Designing a minibinder against Lacibacter DinB

The target is the damage-inducible protein DinB from Lacibacter, and the sequence used may be a single domain of it.

Target sequence: MKELLQAYATYNRWAYEQITTAILEMDEHLHQQIVKSSFPNLYATVLHLWDAESIWWQRMEGHQQLVIPSKQFNPTMNEVINGLLQQSGEWERFLQHCTEDDLHREFDYKNLKGDAFRSAVWTVVHHLFNHGTYHRGQLVTMMRELGVTKIPATDFVHWYRTRV

Starting minibinder, 81 residues: VKHMNDIEKLIAIIKELEEALKEYKEGKISKEETRNKAAEYLSAFHKALKRALHNYPEKKELINELTKKFKALREIVKKLQ

Predicted structure:
């Protein structure tokens, strides 16, 4: 289990870097142009990804007061991308140094409605990286709708064969 | 070697952003260099802020005042257009 999640964590950070680099190369006004998806534009989608990466980190660490990026800072796109890449890097470093026991450890948290949950670390980690893959697919589609023709490929298998 | 606690990190990041703005006004760094530094400082501030509120909940008022100061400096950076 550990080897799989370690690879997934490194892939997740790398795939974010590939896609967000391409987003920053677009004209800045396109970042908030409306494209029909789960979120109304590229900016909102990437900001959601930073929120998720940060919220789950804080829940895992047992924080009683969550600092949610979108609610605390009103960030620019450059700030959002920097924050997302920094937080996904913390997940990667955690997975690089964790034990199988760390992955099976359970922790308690509450959702925004106040409902209580108890989850194993590995289930949350898998969810977070799967969640990232889901929304990166949406980002790629939105970028194509906005006229981007050179979008980096983020195939896991290709990355895994060429990883160093 | 002195290890900074999370509140000391918040203070240090504020000072770094103040210095970056000063360097910009003195013509030592560009507008774009200032914006890039501010983005790195926001990431570092967010990391330290969540830890500070977790580790020092009794100092919440001080932490909130530091956050307001950092936000005010960020608004100046946003207006550098």

The site on the target combines helical residues, including Trp50, Ser54, Gln58, Pro69, Gln72, Glu79 and Glu90, with loop residues such as His63, Gln65, Val67 and Phe73. The binder meets it with its second and third helices. All structures and binding outcomes here are computed predictions, not measurements. Each design is made from the incumbent, the best so far, and ranked against it.

Design 1. The first swap, Lys60→Glu, reverses the charge of a residue in the binder's third helix that hydrogen-bonds to target Gln65. The design ranks about level with the starting binder, which remains the incumbent. Glu60 only grazes Gln65, so the lost hydrogen bond appears to contribute little.

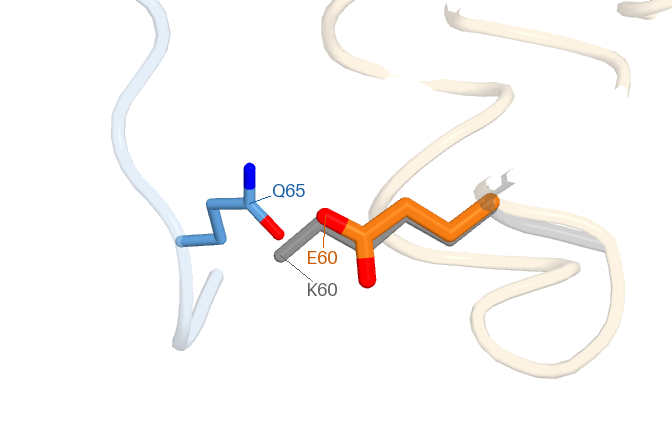
Lys60→Glu beside target Gln65, with the old side chain in gray, the new one in orange and target residues in blue. These views use one predicted model apiece and draw its polar contacts as dashes; the text follows the consensus of the predictions, so the two can differ.

Design 2. His46→Leu changes a second-helix residue that lies against target Trp50, Val67, Pro69 and Phe73 and hydrogen-bonds to Ser54. This design ranks lower and is dropped. Leucine keeps the aromatic neighbors but loses Val67, Pro69 and Ser54. Binder Leu42 also parts from Trp50, while binder Lys71 gains contact with Phe73. Histidine probably suits this spot because its flat ring fits among nonpolar groups while offering a nitrogen to the serine hydroxyl, which leucine cannot do.

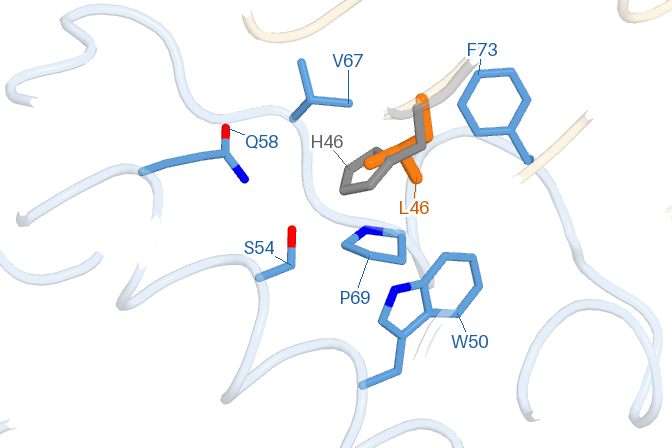
His46→Leu with target Trp50, Ser54, Gln58, Val67, Pro69 and Phe73.

Design 3. Leu53→His puts a polar ring in the second helix, where leucine only brushes target Gln65 and Val67. The ranking is essentially unchanged, and the incumbent stays. His53 is just as loosely engaged, which likely explains the tolerance. Elsewhere, binder Ser43 gains a hydrogen bond to the backbone of target Asn82, and binder Lys60 loses its bond to Gln65.

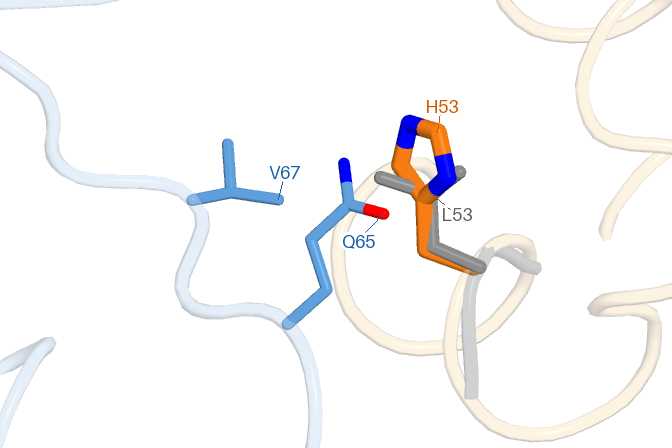
Leu53→His near target Gln65 and Val67.

Design 4. Leu42→Met, Lys71→Asn and Lys78→Ser come together. In the second helix, Leu42 rests against target Trp50, Phe73 and Glu79. In the third, Lys71 touches target Gln72 and hydrogen-bonds to its backbone, while Lys78 bonds to the backbone of Asn74 and touches Thr76. The combination ranks lower and is set aside. Met42 keeps leucine's partners, but Asn71 makes only glancing contact and Ser78 has no lasting partner. The shorter side chains plausibly cannot reach the target backbone, though no swap is tested alone.

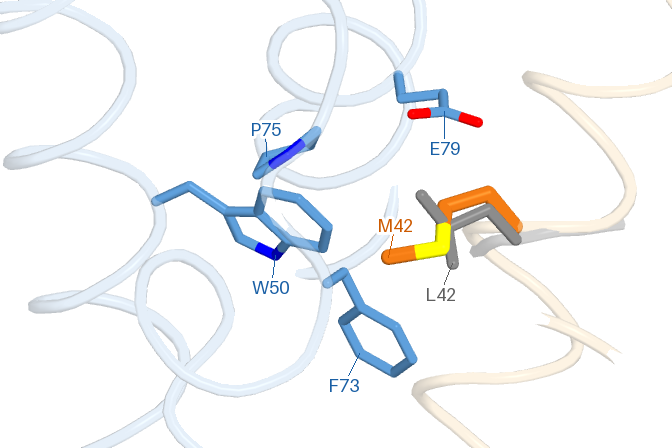
Leu42→Met with target Trp50, Phe73, Pro75 and Glu79.

Design 5. The swaps are Phe45→Leu, Leu49→Asp and Arg74→Tyr. Phe45 and Leu49, in the second helix, both touch target Phe73, and Leu49 also meets Val67 and Gln72. Arg74, in the third, hydrogen-bonds to the Phe73 backbone and forms a salt bridge with Glu79. The design ranks far lower and is discarded. It has no reliably predicted placement on the target, so new contacts cannot be read. Burying a charged aspartate beside Val67 and Phe73 would be costly, but that is only one possible cause.

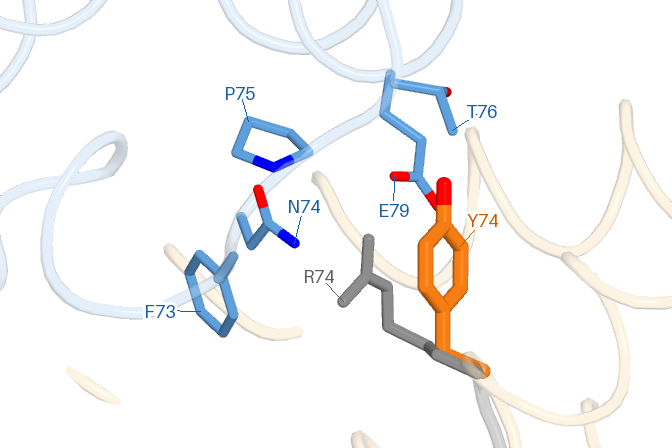
Arg74→Tyr, with the variant overlaid on the earlier design's pose, near target Phe73, Asn74, Pro75, Thr76 and Glu79.

Design 6. Leu49→Val and Leu53→Ala shrink the side chains facing target Val67, the first in close contact and the second at the fringe. Lys71→Phe replaces the hydrogen-bond donor to the backbone of target Gln72. The incumbent stays, as this design ranks far lower. The prediction again settles on no trustworthy arrangement. Thinner nonpolar contact and the missing donor could both matter, but their effects cannot be separated.

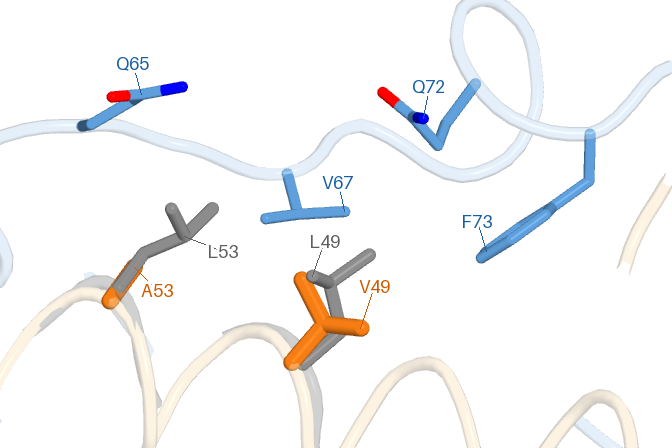
Leu49→Val and Leu53→Ala, with the variant superimposed on the earlier design's pose, near target Gln65, Val67, Gln72 and Phe73.

Design 7. Leu53→Thr tries a small, branched, polar residue in place of the leucine that skims target Gln65 and Val67. It ranks no higher and no lower to any clear degree, and is not kept. Thr53 settles against Val67, while binder Lys50 loses His63 and Val67 and binder Lys60 loses its bond to Gln65. As with histidine, the position seems permissive.

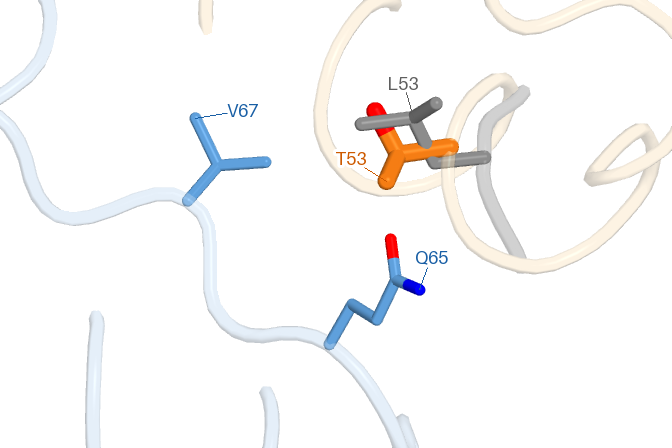
Leu53→Thr next to target Gln65 and Val67.

Design 8. This design combines Leu42→Arg, His46→Trp and Arg74→Gln. Leu42 and His46 share target Trp50 and Phe73, with His46 also bonding to Ser54, and Arg74 pairs with Glu79. The result ranks far lower and is dropped. With no dependable model of the complex, the cause is uncertain. A charge at 42 and a bulky ring at 46 may both disturb the fit against the target's aromatic residues.

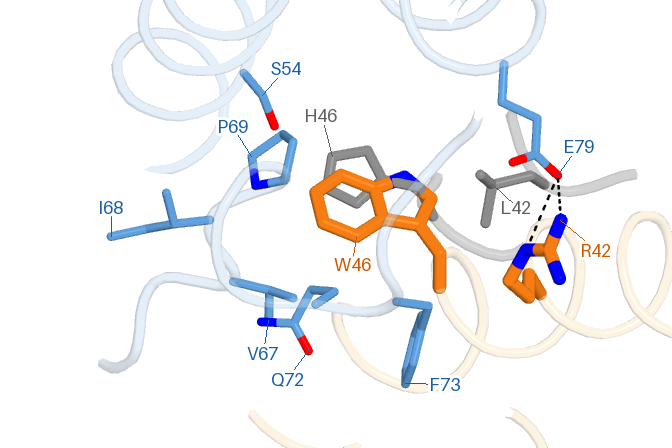
His46→Trp and Leu42→Arg with target Ser54, Val67, Pro69, Gln72, Phe73 and Glu79.

Design 9. Lys50→Pro alters a second-helix residue that lies along target Gln58, His63 and Val67 and hydrogen-bonds to Gln87. The design ranks higher and becomes the incumbent. Pro50 retains Gln58 and Val67 and gives up His63 and Gln87, while neighboring binder Arg51 gains a salt bridge with target Glu61. Proline usually strains a helix because it lacks a backbone amide hydrogen. Here its compact ring may fit better than a long, charged lysine, or it may shift the helix enough for Arg51 to reach its partner.

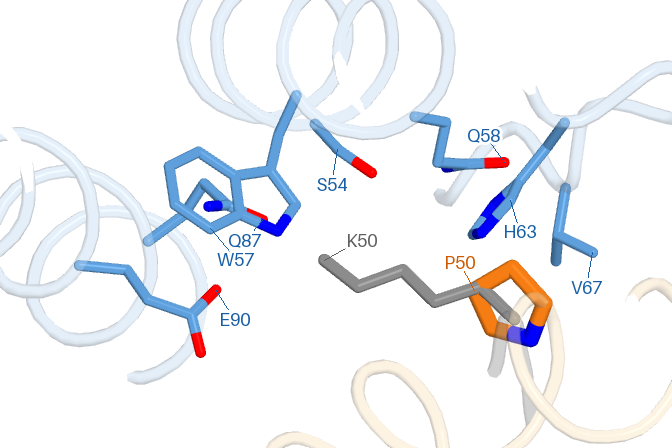
Lys50→Pro with target Gln58, His63, Val67 and Gln87 among the residues drawn.

Design 10. Lys47→Met removes the charge from a second-helix residue that, in the new incumbent, touches target Glu90 and forms a salt bridge with it. The ranking hardly moves, so lysine stays. Met47 keeps contact with Glu90 and adds Gln86. That extra contact may offset the lost charge pair, or the salt bridge may simply be worth little.

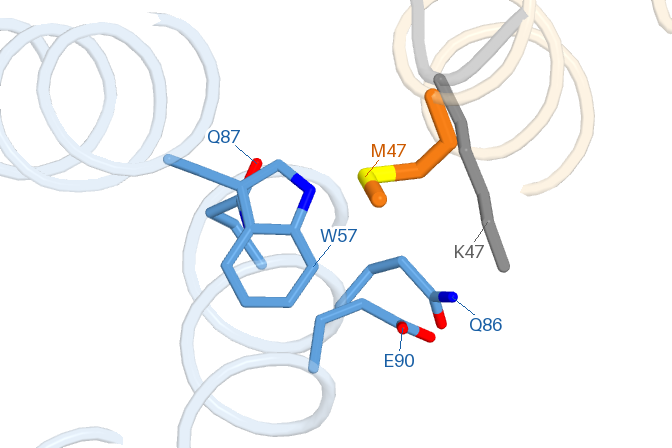
Lys47→Met with target Trp57, Gln86, Gln87 and Glu90.

Design 11. Lys47→Met, at the Glu90 salt bridge, is now joined by Arg35→Asp and Lys79→Ala. Binder Arg35, in the second helix, only grazes target Asn78, and binder Lys79, in the third, has no consistent partner. The design ranks alongside the incumbent and is not carried forward. Asp35 and Ala79 remain as detached as their predecessors. Met47 touches Glu90 without Gln86 this time, which strengthens the inference that the salt bridge is dispensable.

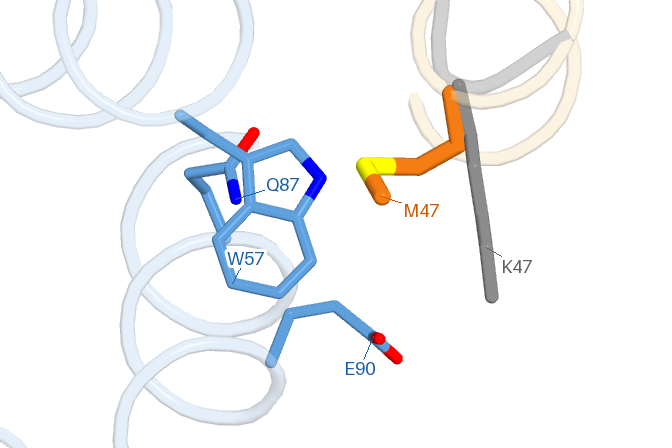
Lys47→Met with target Trp57, Gln87 and Glu90.

Design 12. Phe45→Arg, His46→Tyr and Leu53→Ile all fall in the second helix. Phe45 touches target Phe73, His46 spans Trp50, Ser54, Val67, Pro69 and Phe73, and Leu53 sits at the edge of Gln65 and Val67. This set ranks far lower and is discarded. Arg45 still meets Phe73, and Ile53 rests on Gln65. Tyr46 keeps the aromatic partners and reaches Gly83, but loses Ser54, Val67 and Pro69, as leucine did. Despite some gains nearby, binder Leu42 loses both Trp50 and Phe73. The larger tyrosine may unseat this cluster, although the new charge at 45 could share the blame.

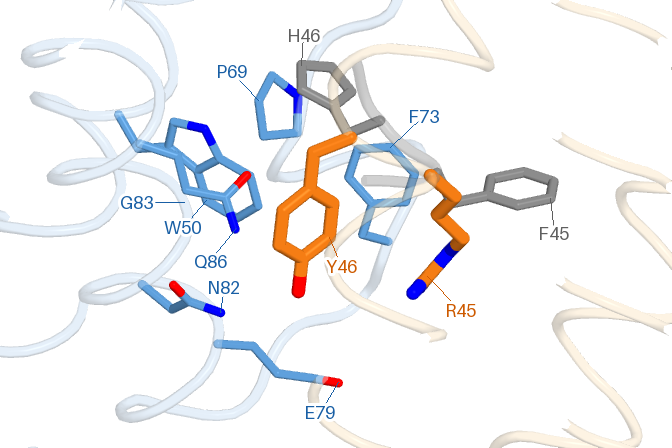
His46→Tyr and Phe45→Arg with target Trp50, Pro69, Phe73, Glu79 and Gly83 among the residues drawn.

Design 13. Leu42→Ile moves only the branch point of the side chain that contacts target Trp50, Phe73 and Glu79. The design ranks lower, leaving the incumbent in place. Ile42 holds Phe73 and Glu79 but loses Trp50, and binder Ser43 loses a hydrogen bond to the Gly83 backbone. New contacts from binder Leu49, Phe70 and Arg74 evidently do not compensate. Branching close to the backbone probably keeps isoleucine from reaching the tryptophan, so shape seems to matter as well as nonpolar character.

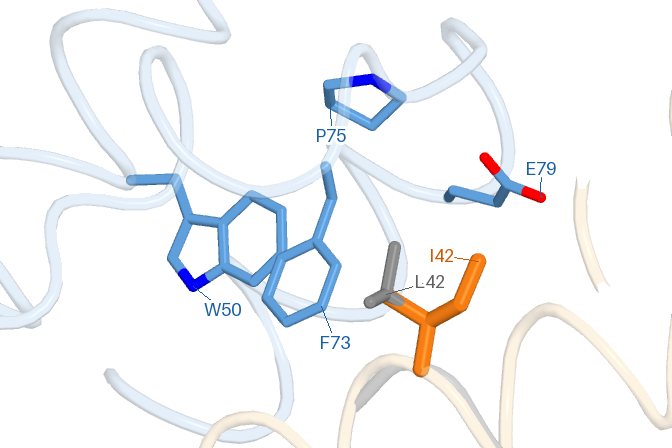
Leu42→Ile with target Trp50, Phe73, Pro75 and Glu79.

Design 14. The swaps are Val1→Leu, Arg35→Asp and Arg74→Leu. Val1, at the binder's N-terminus, has no stable target contact, and Arg35 brushes target Asn78. Arg74 lies against target Phe73, bonds to its backbone and pairs with Glu79. Ranking higher, this design takes over as incumbent with all three swaps. Leu1 and Asp35 add no contacts, and Leu74 merely skims Glu79. Elsewhere, binder Leu49 regains Gln72 and binder Lys71 meets Phe73. The contacts do not clearly explain the improvement, and no single swap can be credited, but Arg74's polar links are not essential in this setting.

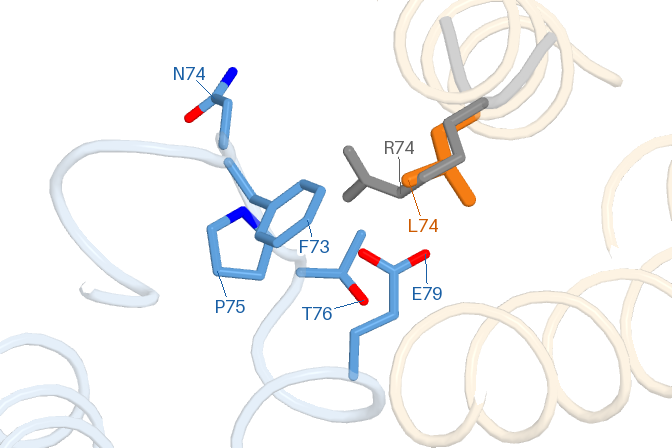
Arg74→Leu with target Phe73, Asn74, Pro75, Thr76 and Glu79.

Design 15. Asn36→Thr, Glu40→Thr and Lys60→His change the margins of the interface. Asn36 hydrogen-bonds to target Asn78, Glu40 lightly touches Asn82, and Lys60 by now only brushes Gln65. The design ranks about even with the incumbent, which is retained. Thr36 has no steady partner, Thr40 and His60 stay marginal, and binder Ala39 loses Asn78. Contact with that asparagine seems to count for little.

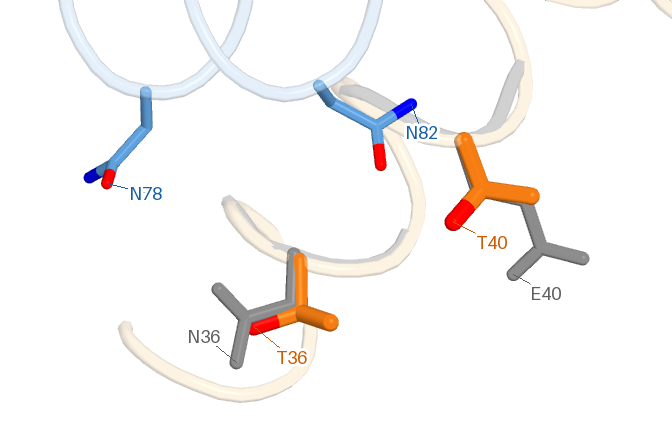
Asn36→Thr and Glu40→Thr near target Asn78 and Asn82.

The best overall is design 14, which carries Val1→Leu, Arg35→Asp, Lys50→Pro and Arg74→Leu. It ranks far higher than the starting binder, and its interface is predicted with confidence.

Final sequence: LKHMNDIEKLIAIIKELEEALKEYKEGKISKEETDNKAAEYLSAFHKALPRALHNYPEKKELINELTKKFKALLEIVKKLQ

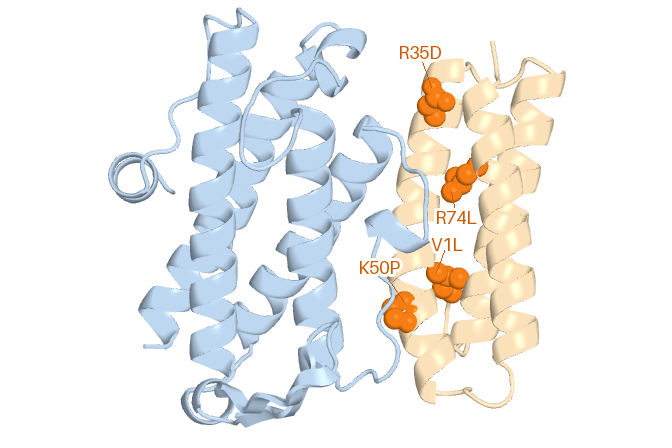
The final complex, with the target in pale blue, the binder in pale orange and side chains that differ from the start as orange spheres.

The predictions favor a binder anchored on target Trp50 and Phe73, with single swaps giving the clearest evidence at binder positions 42, 46 and 50. Position 42 does best with a nonpolar side chain that reaches Trp50, as leucine does. Position 46 favors histidine, which fits among the nonpolar residues and hydrogen-bonds to Ser54. At 50, proline against Gln58 and Val67 is preferred to lysine, and it comes with a salt bridge from binder Arg51 to target Glu61.

Evidence from combined swaps, which is less certain, supports keeping Phe45 against target Phe73, Leu49 against Val67, and the long Lys71 and Lys78 side chains that reach the target backbone. Binder positions 35, 36, 40, 47, 53 and 60 appear tolerant, and 74 can do without its salt bridge. The predictions argue against isoleucine at 42 and leucine at 46 and, more tentatively, against larger rings at 46 or charges at 42, 45 and 49.